# Fitting a minibinder to a cobaltochelatase

A tyrosine on a helix near the end of the target chain was the landmark of this site, an aromatic ring amid methionine, isoleucine and leucine side chains. The target was sirohydrochlorin cobaltochelatase from Lactobacillaceae, and the binder was a three-helix protein of 67 residues. Nothing was measured at the bench: all structures and binding effects were computed.

Target sequence: MKTFEDYRRLVAFIKGMVPAKAEHSGLLLMGHGTADSAFTAYACLDHMLMGTGNYVGAVESYPDIDFEIQRLTNDGIQHVVMQPLMMVAGNHAHHDMASDSPTSWSSQLQAHGITADAKFIGLGEYPEIQQMYIDHLKQVM

Starting binder: SIRSLISQFKSALKRYKAVVDDDDSSEEEVEAALREASSLFNQIIAVAKEDDDDADEVNRFFNSSFQ

This is the structural model for those sequences.
Amino acid sequence: MKTFEDYRRLVAFIKGMVPAKAEHSGLLLMGHGTADSAFTAYACLDHMLMGTGNYVGAVESYPDIDFEIQRLTNDGIQHVVMQPLMMVAGNHAHHDMASDSPTSWSSQLQAHGITADAKFIGLGEYPEIQQMYIDHLKQVM
Amino acid sequence: SIRSLISQFKSALKRYKAVVDDDDSSEEEVEAALREASSLFNQIIAVAKEDDDDADEVNRFFNSSFQ
Repeated sequence: MKTFEDYRRLVAFIKGMVPAKAEHSGLLLMGHGTADSAFTAYACLDHMLMGTGNYVGAVESYPDIDFEIQRLTNDGIQHVVMQPLMMVAGNHAHHDMASDSPTSWSSQLQAHGITADAKFIGLGEYPEIQQMYIDHLKQVM
Repeated sequence: SIRSLISQFKSALKRYKAVVDDDDSSEEEVEAALREASSLFNQIIAVAKEDDDDADEVNRFFNSSFQ
């Protein structure tokens, strides 16, 4: 996704993933930094979602979990649902997000008094995301 | 293999684009080409969910869309 319109479509989709949040609750999406240039997309999405109760961070990239915990704390968030911001959620995503490891996002959130539930549903399972990618990939082929 | 599925998906997208760009194409032809591309998309996701190396390759393939 390269255009501002693509980002607007994705932001609208994210806002609809958990449209009615309980008070002091947020949606925290976890990206992955295997493509170093992808951090600008994560930071852009996180900024565009400001004030919506939706947050975007990334493992081994930016914004990192420490940055997002500070934002969550400043916004008074006490509980998050975590979900992968990637097309396919594999065992790597499960381990980074919700394992017993002290470095998992669940463990780090808990250490700062933020409770977390994880949903292991990759973006590729959503028809809206499928159509968005088919539209985009068709244009560049 | 996952690479074979990705290759088939790319081919389906090229066919879909060609049908959409052709003013003589029927709605049925457009929908059939889209259905083929969507079916391969779903196959890729289903296969990649079962193997971390496949998941990484699929995520790399689609991650170019964030750049």

That tyrosine, Y133, formed a nonpolar surface with the target's M87, I134, L137 and M141, with V88 nearby in a loop and polar residues such as E125, Q130 and K138 around it. Each mutant was built on and compared with the baseline, meaning the best design so far. All mutations were in the binder, and they were carried forward only where stated.

## 1. I45→N

Predicted binding was weaker with I45→N. Both side chains reached from helix 2 to the target's G124, so the partner stayed the same. Glycine leaves its backbone exposed, and a nonpolar side chain probably covered it better than an amide, which is costly to remove from water.

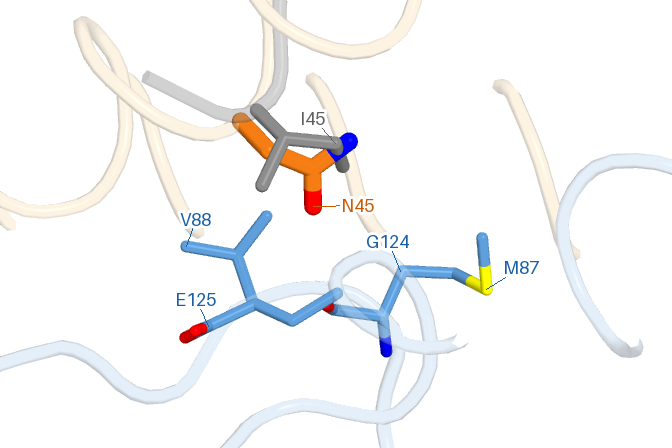
I45→N beside the target's V88, G124 and E125, with the old side chain gray, the new one orange and target residues blue. Throughout, dashed lines are the polar contacts of just the one model drawn; only those that persist from model to model count as bonds in the text.

## 2. K10→I + K17→R

The helix 1 pair K10→I + K17→R left the modelled interaction about the same. I10 settled against the target's M141, which K10 had only grazed, and R17 added hydrogen bonds to the target backbone at K138 and M141. The binder's F41 also reached the target's Y133. These additional contacts brought no clear benefit.

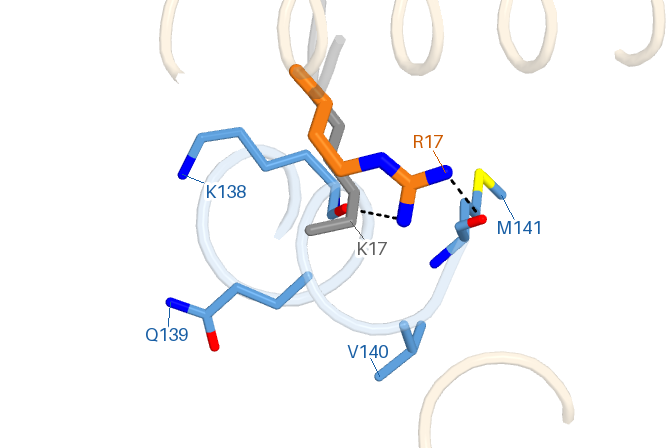
K17→R near the target's K138 and M141.

## 3. K17→R + N63→K

K17→R + N63→K made little difference to predicted binding. This time R17 touched only the target's M141, and both it and the binder's Y16 lost contact with the target's K138. Position 63, on helix 3, merely skimmed the target before and after. The arginine's earlier hydrogen bonds did not recur, suggesting that they were not dependable.

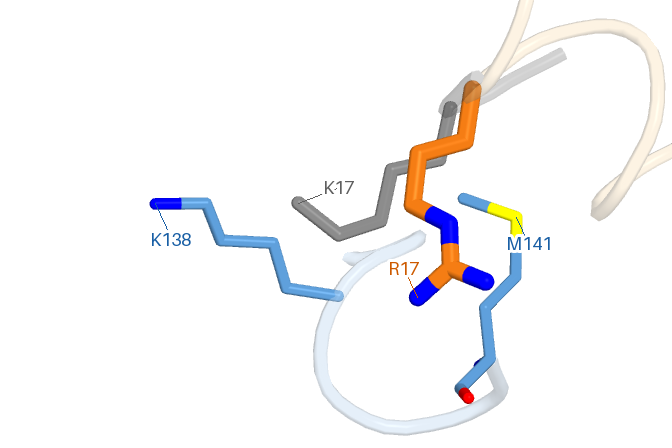
K17→R with the target's K138 and M141.

## 4. S38→R

With S38→R, the modelled interaction got stronger, and this mutant became the baseline. The short serine on helix 2 had scarcely reached the target's I134. Arginine lay along the target's Q131 and hydrogen-bonded to it and to the backbone of P127, while the binder's F41 gained contacts with the target's Y133 and I134. A long hydrogen-bond donor probably suited this polar edge because it could reach acceptors that serine could not.

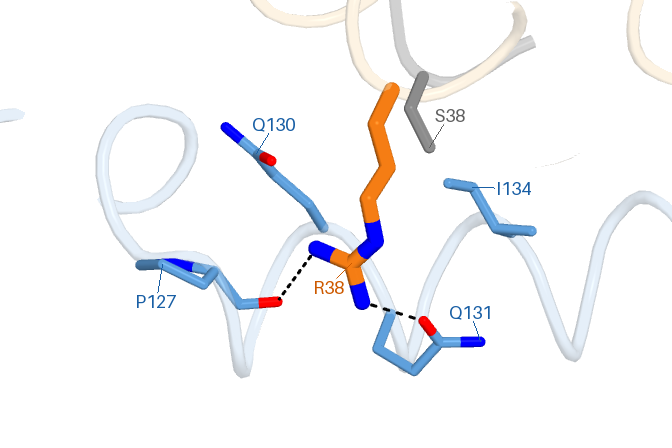
S38→R among the target's P127, Q130, Q131 and I134.

## 5. F41→N

The F41→N mutant was expected to be a weaker binder. From helix 2, phenylalanine had spanned the target's M87, G124, Q130, Y133 and I134, whereas asparagine only brushed Q130. The binder's R38 also stopped resting against the target's Q131. Removing the ring probably left a hollow, which a new hydrogen bond from the binder's D52 to the target's H92 did not offset.

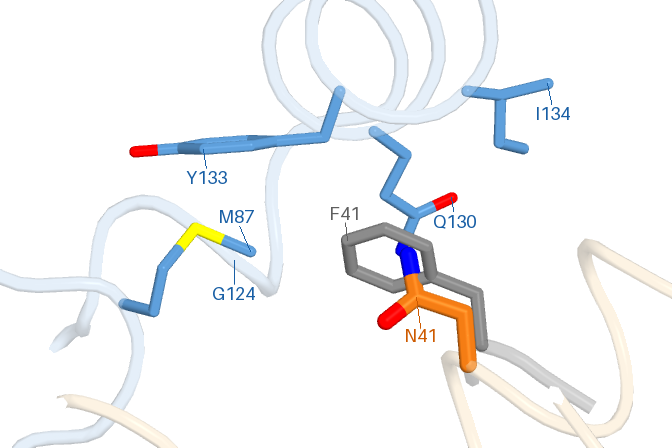
F41→N facing the target's M87, G124, Q130, Y133 and I134.

## 6. K14→R

Predicted binding held steady with K14→R. Either side chain leaned from helix 1 onto the target's M141, as might be expected when one long, positively charged residue replaces another. A new contact between the binder's F66 and the target's L10 made no evident difference.

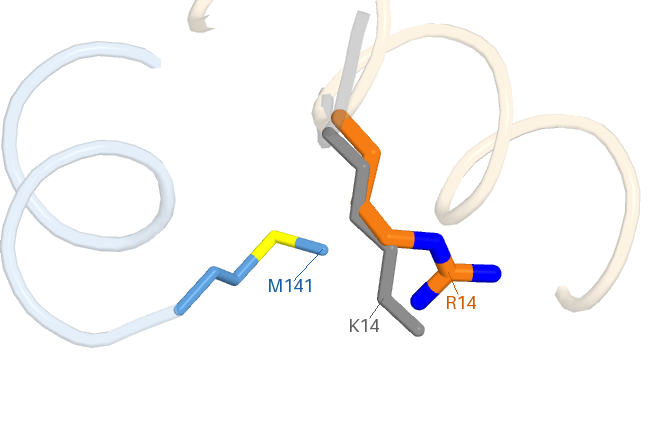
K14→R next to the target's M141.

## 7. L13→F

L13→F weakened the modelled interaction. On helix 1, the ring retained leucine's contacts with the target's I134, L137 and M141 and added K138. However, the binder's Y16 and F41 both lost the target's I134, and its R38 shifted from resting on Q131 to I134. The bulkier residue may have crowded its neighbours out of position.

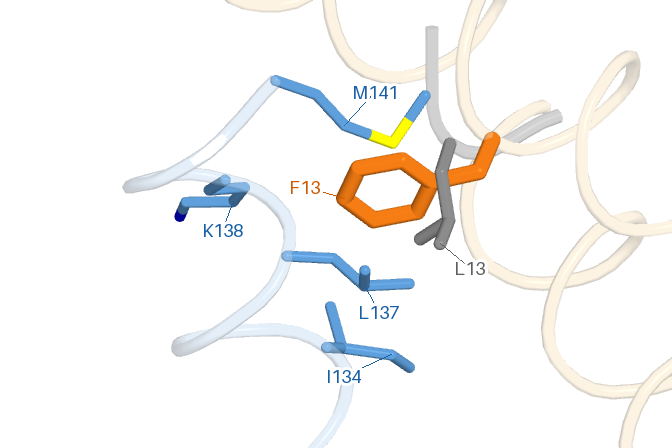
L13→F against the target's I134, L137, K138 and M141.

## 8. I45→M

The I45→M mutant was expected to bind about as well as the baseline. Methionine still covered the target's G124 and extended to V88. Elsewhere, the binder's D52 gained a hydrogen bond to the target's H92 backbone, while its K49 lost close packing with the target's E125. Set beside the asparagine result, this suggested that nonpolar character mattered more than exact shape at position 45.

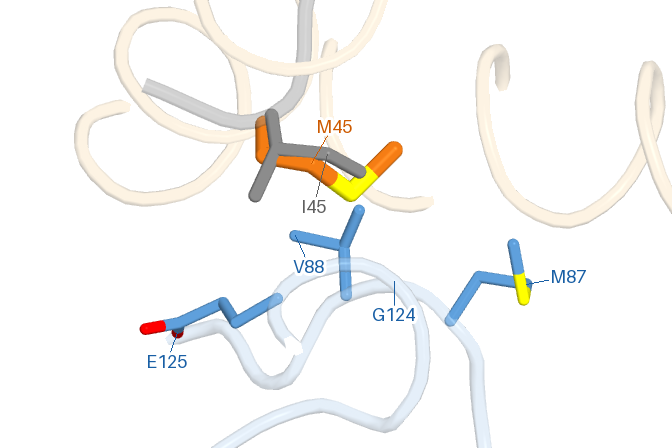
I45→M near the target's V88, G124 and E125.

## 9. F62→L + S65→W

Together, F62→L + S65→W gave weaker predicted binding. On helix 3, L62 kept the ring's target partners, M87 and Y133, and W65 added the target's V140 to serine's contact with L137. The binder's F41 lost the target's I134. Either the smaller residue at 62 or the larger one at 65 could have been responsible.

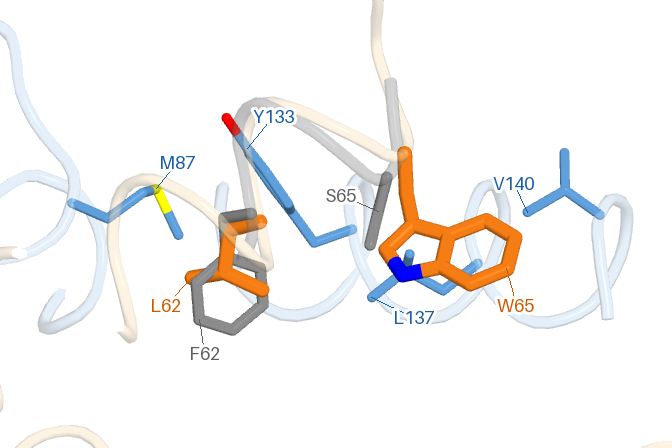
F62→L + S65→W with the target's M87, Y133, L137 and V140.

## 10. F9→H

The modelled interaction got far weaker with F9→H. Phenylalanine on helix 1 had rested on the target's I134 and L137, but histidine touched Y133 instead. The binder's R38 and F41 also lost their packing against the target's Q131 and I134, respectively. A smaller, more polar ring was probably a poor match for this greasy stretch of helix.

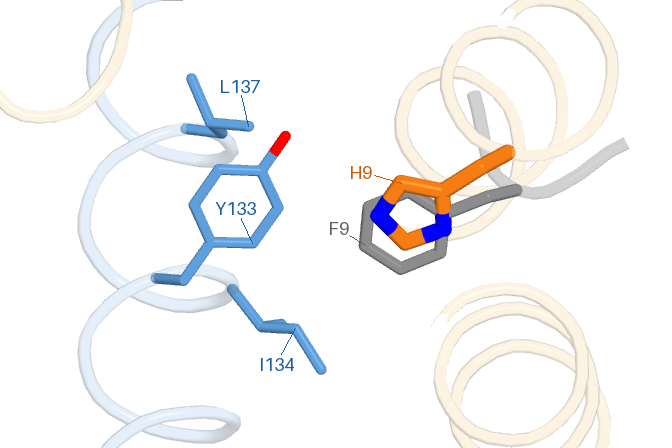
F9→H beside the target's Y133, I134 and L137.

## 11. L13→V + S65→L

Predicted binding was stronger with L13→V + S65→L, and both mutations joined R38 in the baseline. V13 kept the target's L137 and M141 while exchanging I134 for K138. L65 lay against the target's L137, as serine had, and gained a hydrogen bond from its backbone to the target's H136. Valine may have eased crowding, and leucine may have covered L137 better, but neither was tested alone.

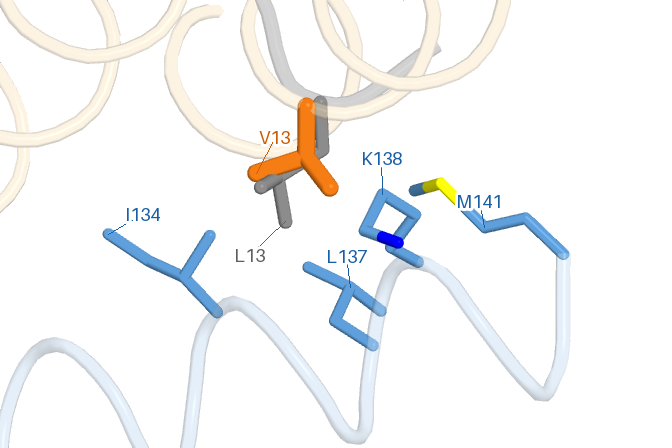
L13→V among the target's I134, L137, K138 and M141.

## 12. N42→Q + A55→I

N42→Q + A55→I was expected to make a weaker binder. Position 42 on helix 2 still hydrogen-bonded to the target's Q130, and position 55 on helix 3 still touched V88. The losses lay elsewhere: the binder's D52 gave up its hydrogen bond and packing with the target's N91, and its F41 left the target's I134. Isoleucine may have pushed helix 3 away from the loop, although glutamine could also have contributed.

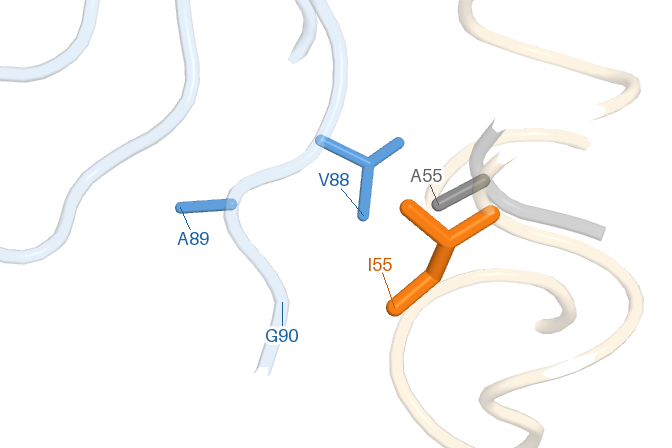
A55→I by the target's V88, A89 and G90.

## 13. V20→D + A46→E

After V20→D + A46→E, the modelled interaction was essentially unchanged. D20 on helix 1 formed a salt bridge with the target's K138, which valine had hardly reached. On helix 2, where alanine had no lasting contact, E46 brought a negative charge close to the target's E125. Attraction and repulsion may have cancelled, or both may have been small.

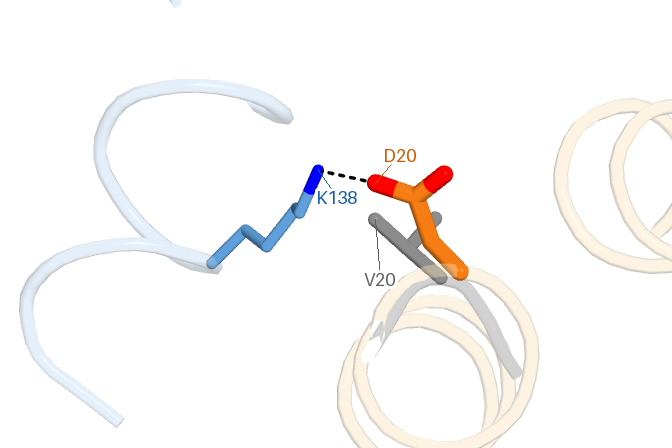
V20→D opposite the target's K138.

## 14. N59→Q

N59→Q had no clear effect on predicted binding. Asparagine on helix 3 had hydrogen-bonded to the target backbone at M87 and V88. The longer glutamine kept the bond to M87 and lay against that residue, while the binder's K49 picked up contact with the target's V88. The exchange appeared roughly even.

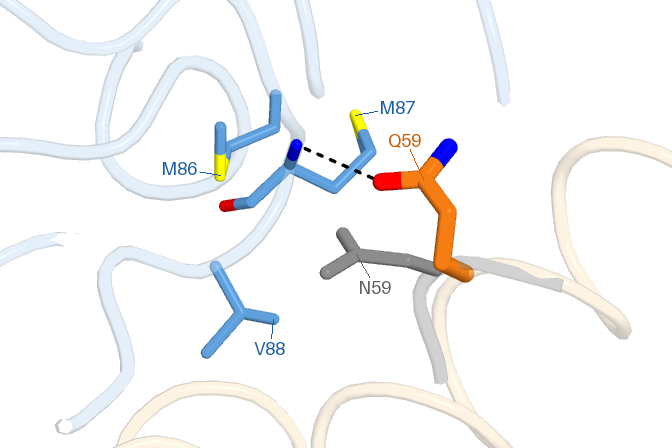
N59→Q along the target's M86, M87 and V88.

## 15. F41→A

Predicted binding weakened with F41→A. Alanine retained only the target's Q130, giving up M87, G124, Y133 and I134, and the binder's R38 lost its hydrogen bond to the target's P127 backbone. Since a polar and a nonpolar replacement had both fallen short, the ring's size and reach probably mattered.

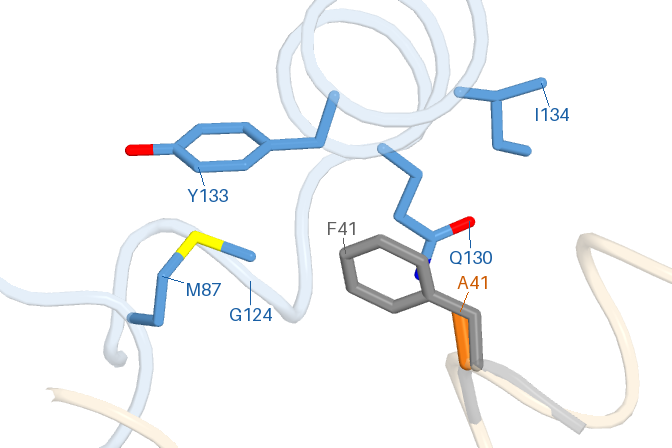
F41→A with the target's M87, G124, Q130, Y133 and I134.

## 16. Q43→K + N59→Q

The modelled interaction stayed level with Q43→K + N59→Q. Neither residue at position 43, on helix 2, made a persistent contact with the target. Q59 again traded the hydrogen bond to the target's V88 for packing against M87, so the added lysine seemed to contribute little.

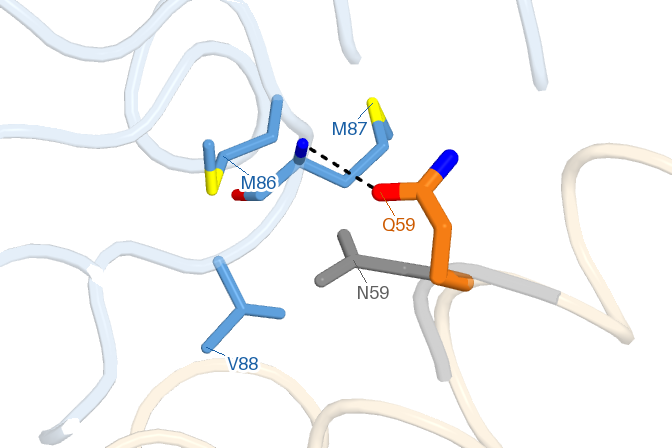
N59→Q beside the target's M86, M87 and V88.

## 17. F62→L

On its own, F62→L was expected to give a weaker binder. Leucine still met the target's M87 and Y133, while the binder's F41 again lost the target's I134. This mutation could therefore have accounted for the setback in mutant 9 without the tryptophan. A broad aromatic face probably fitted against methionine and tyrosine better than a branched chain did.

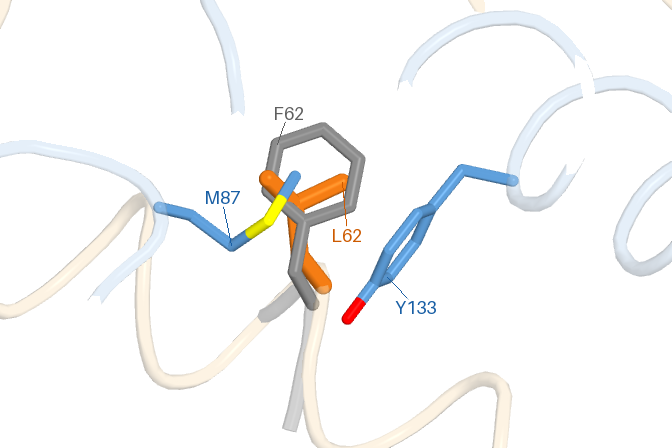
F62→L against the target's M87 and Y133.

## 18. F9→Y + N59→Q

F9→Y + N59→Q left predicted binding much as it was. Tyrosine preserved the contacts with the target's I134 and L137, Q59 behaved as before, and the backbone of the binder's F66 gained a hydrogen bond to the target's K2. Position 9 thus seemed to tolerate a hydroxyl if the six-membered ring remained. The binder's F41 lost the target's I134 here too, so that loss alone did not reliably signal weaker predicted binding.

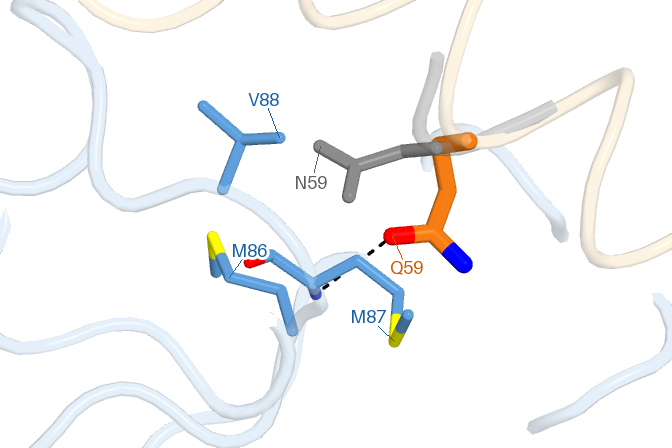
N59→Q near the target's M86, M87 and V88.

## The final design and what the target wanted

The best design was mutant 11, carrying L13→V + S38→R + S65→L. Its predicted binding was far stronger than that of the starting binder, and its interface was modelled with confidence.

Final binder: SIRSLISQFKSAVKRYKAVVDDDDSSEEEVEAALREARSLFNQIIAVAKEDDDDADEVNRFFNSLFQ

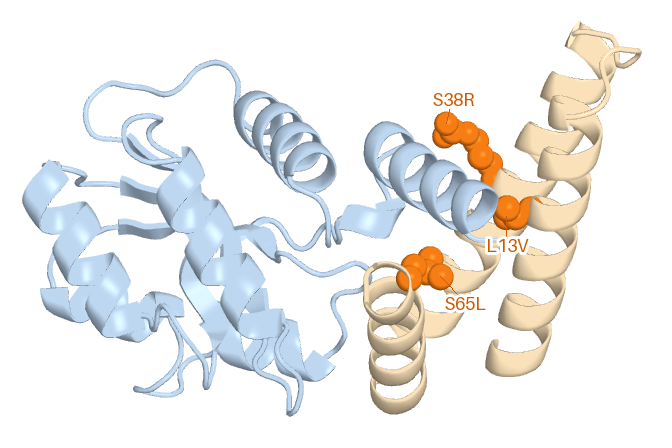
The whole final complex, with the target pale blue, the binder pale orange and the side chains that differ from the start as orange spheres.

The predictions favored an aromatic core on the binder: phenylalanine or tyrosine at 9 over the target's I134 and L137, with phenylalanines at 41 and 62 against its M87 and Y133. Around that core, they favored isoleucine or methionine at 45 over the target's G124, and the combination of V13 and L65 near its L137. At the polar edge, arginine at 38 was preferred to serine for reaching the target's P127 and Q131, while either amide at 59 served to bond to the target's loop backbone.

The predictions argued against histidine at 9, smaller residues at 41 or 62, asparagine at 45, phenylalanine at 13, and the pairing of Q42 with I55. Extra peripheral contacts often left modelled binding unchanged, whereas every replacement that removed a six-membered ring from the core weakened it.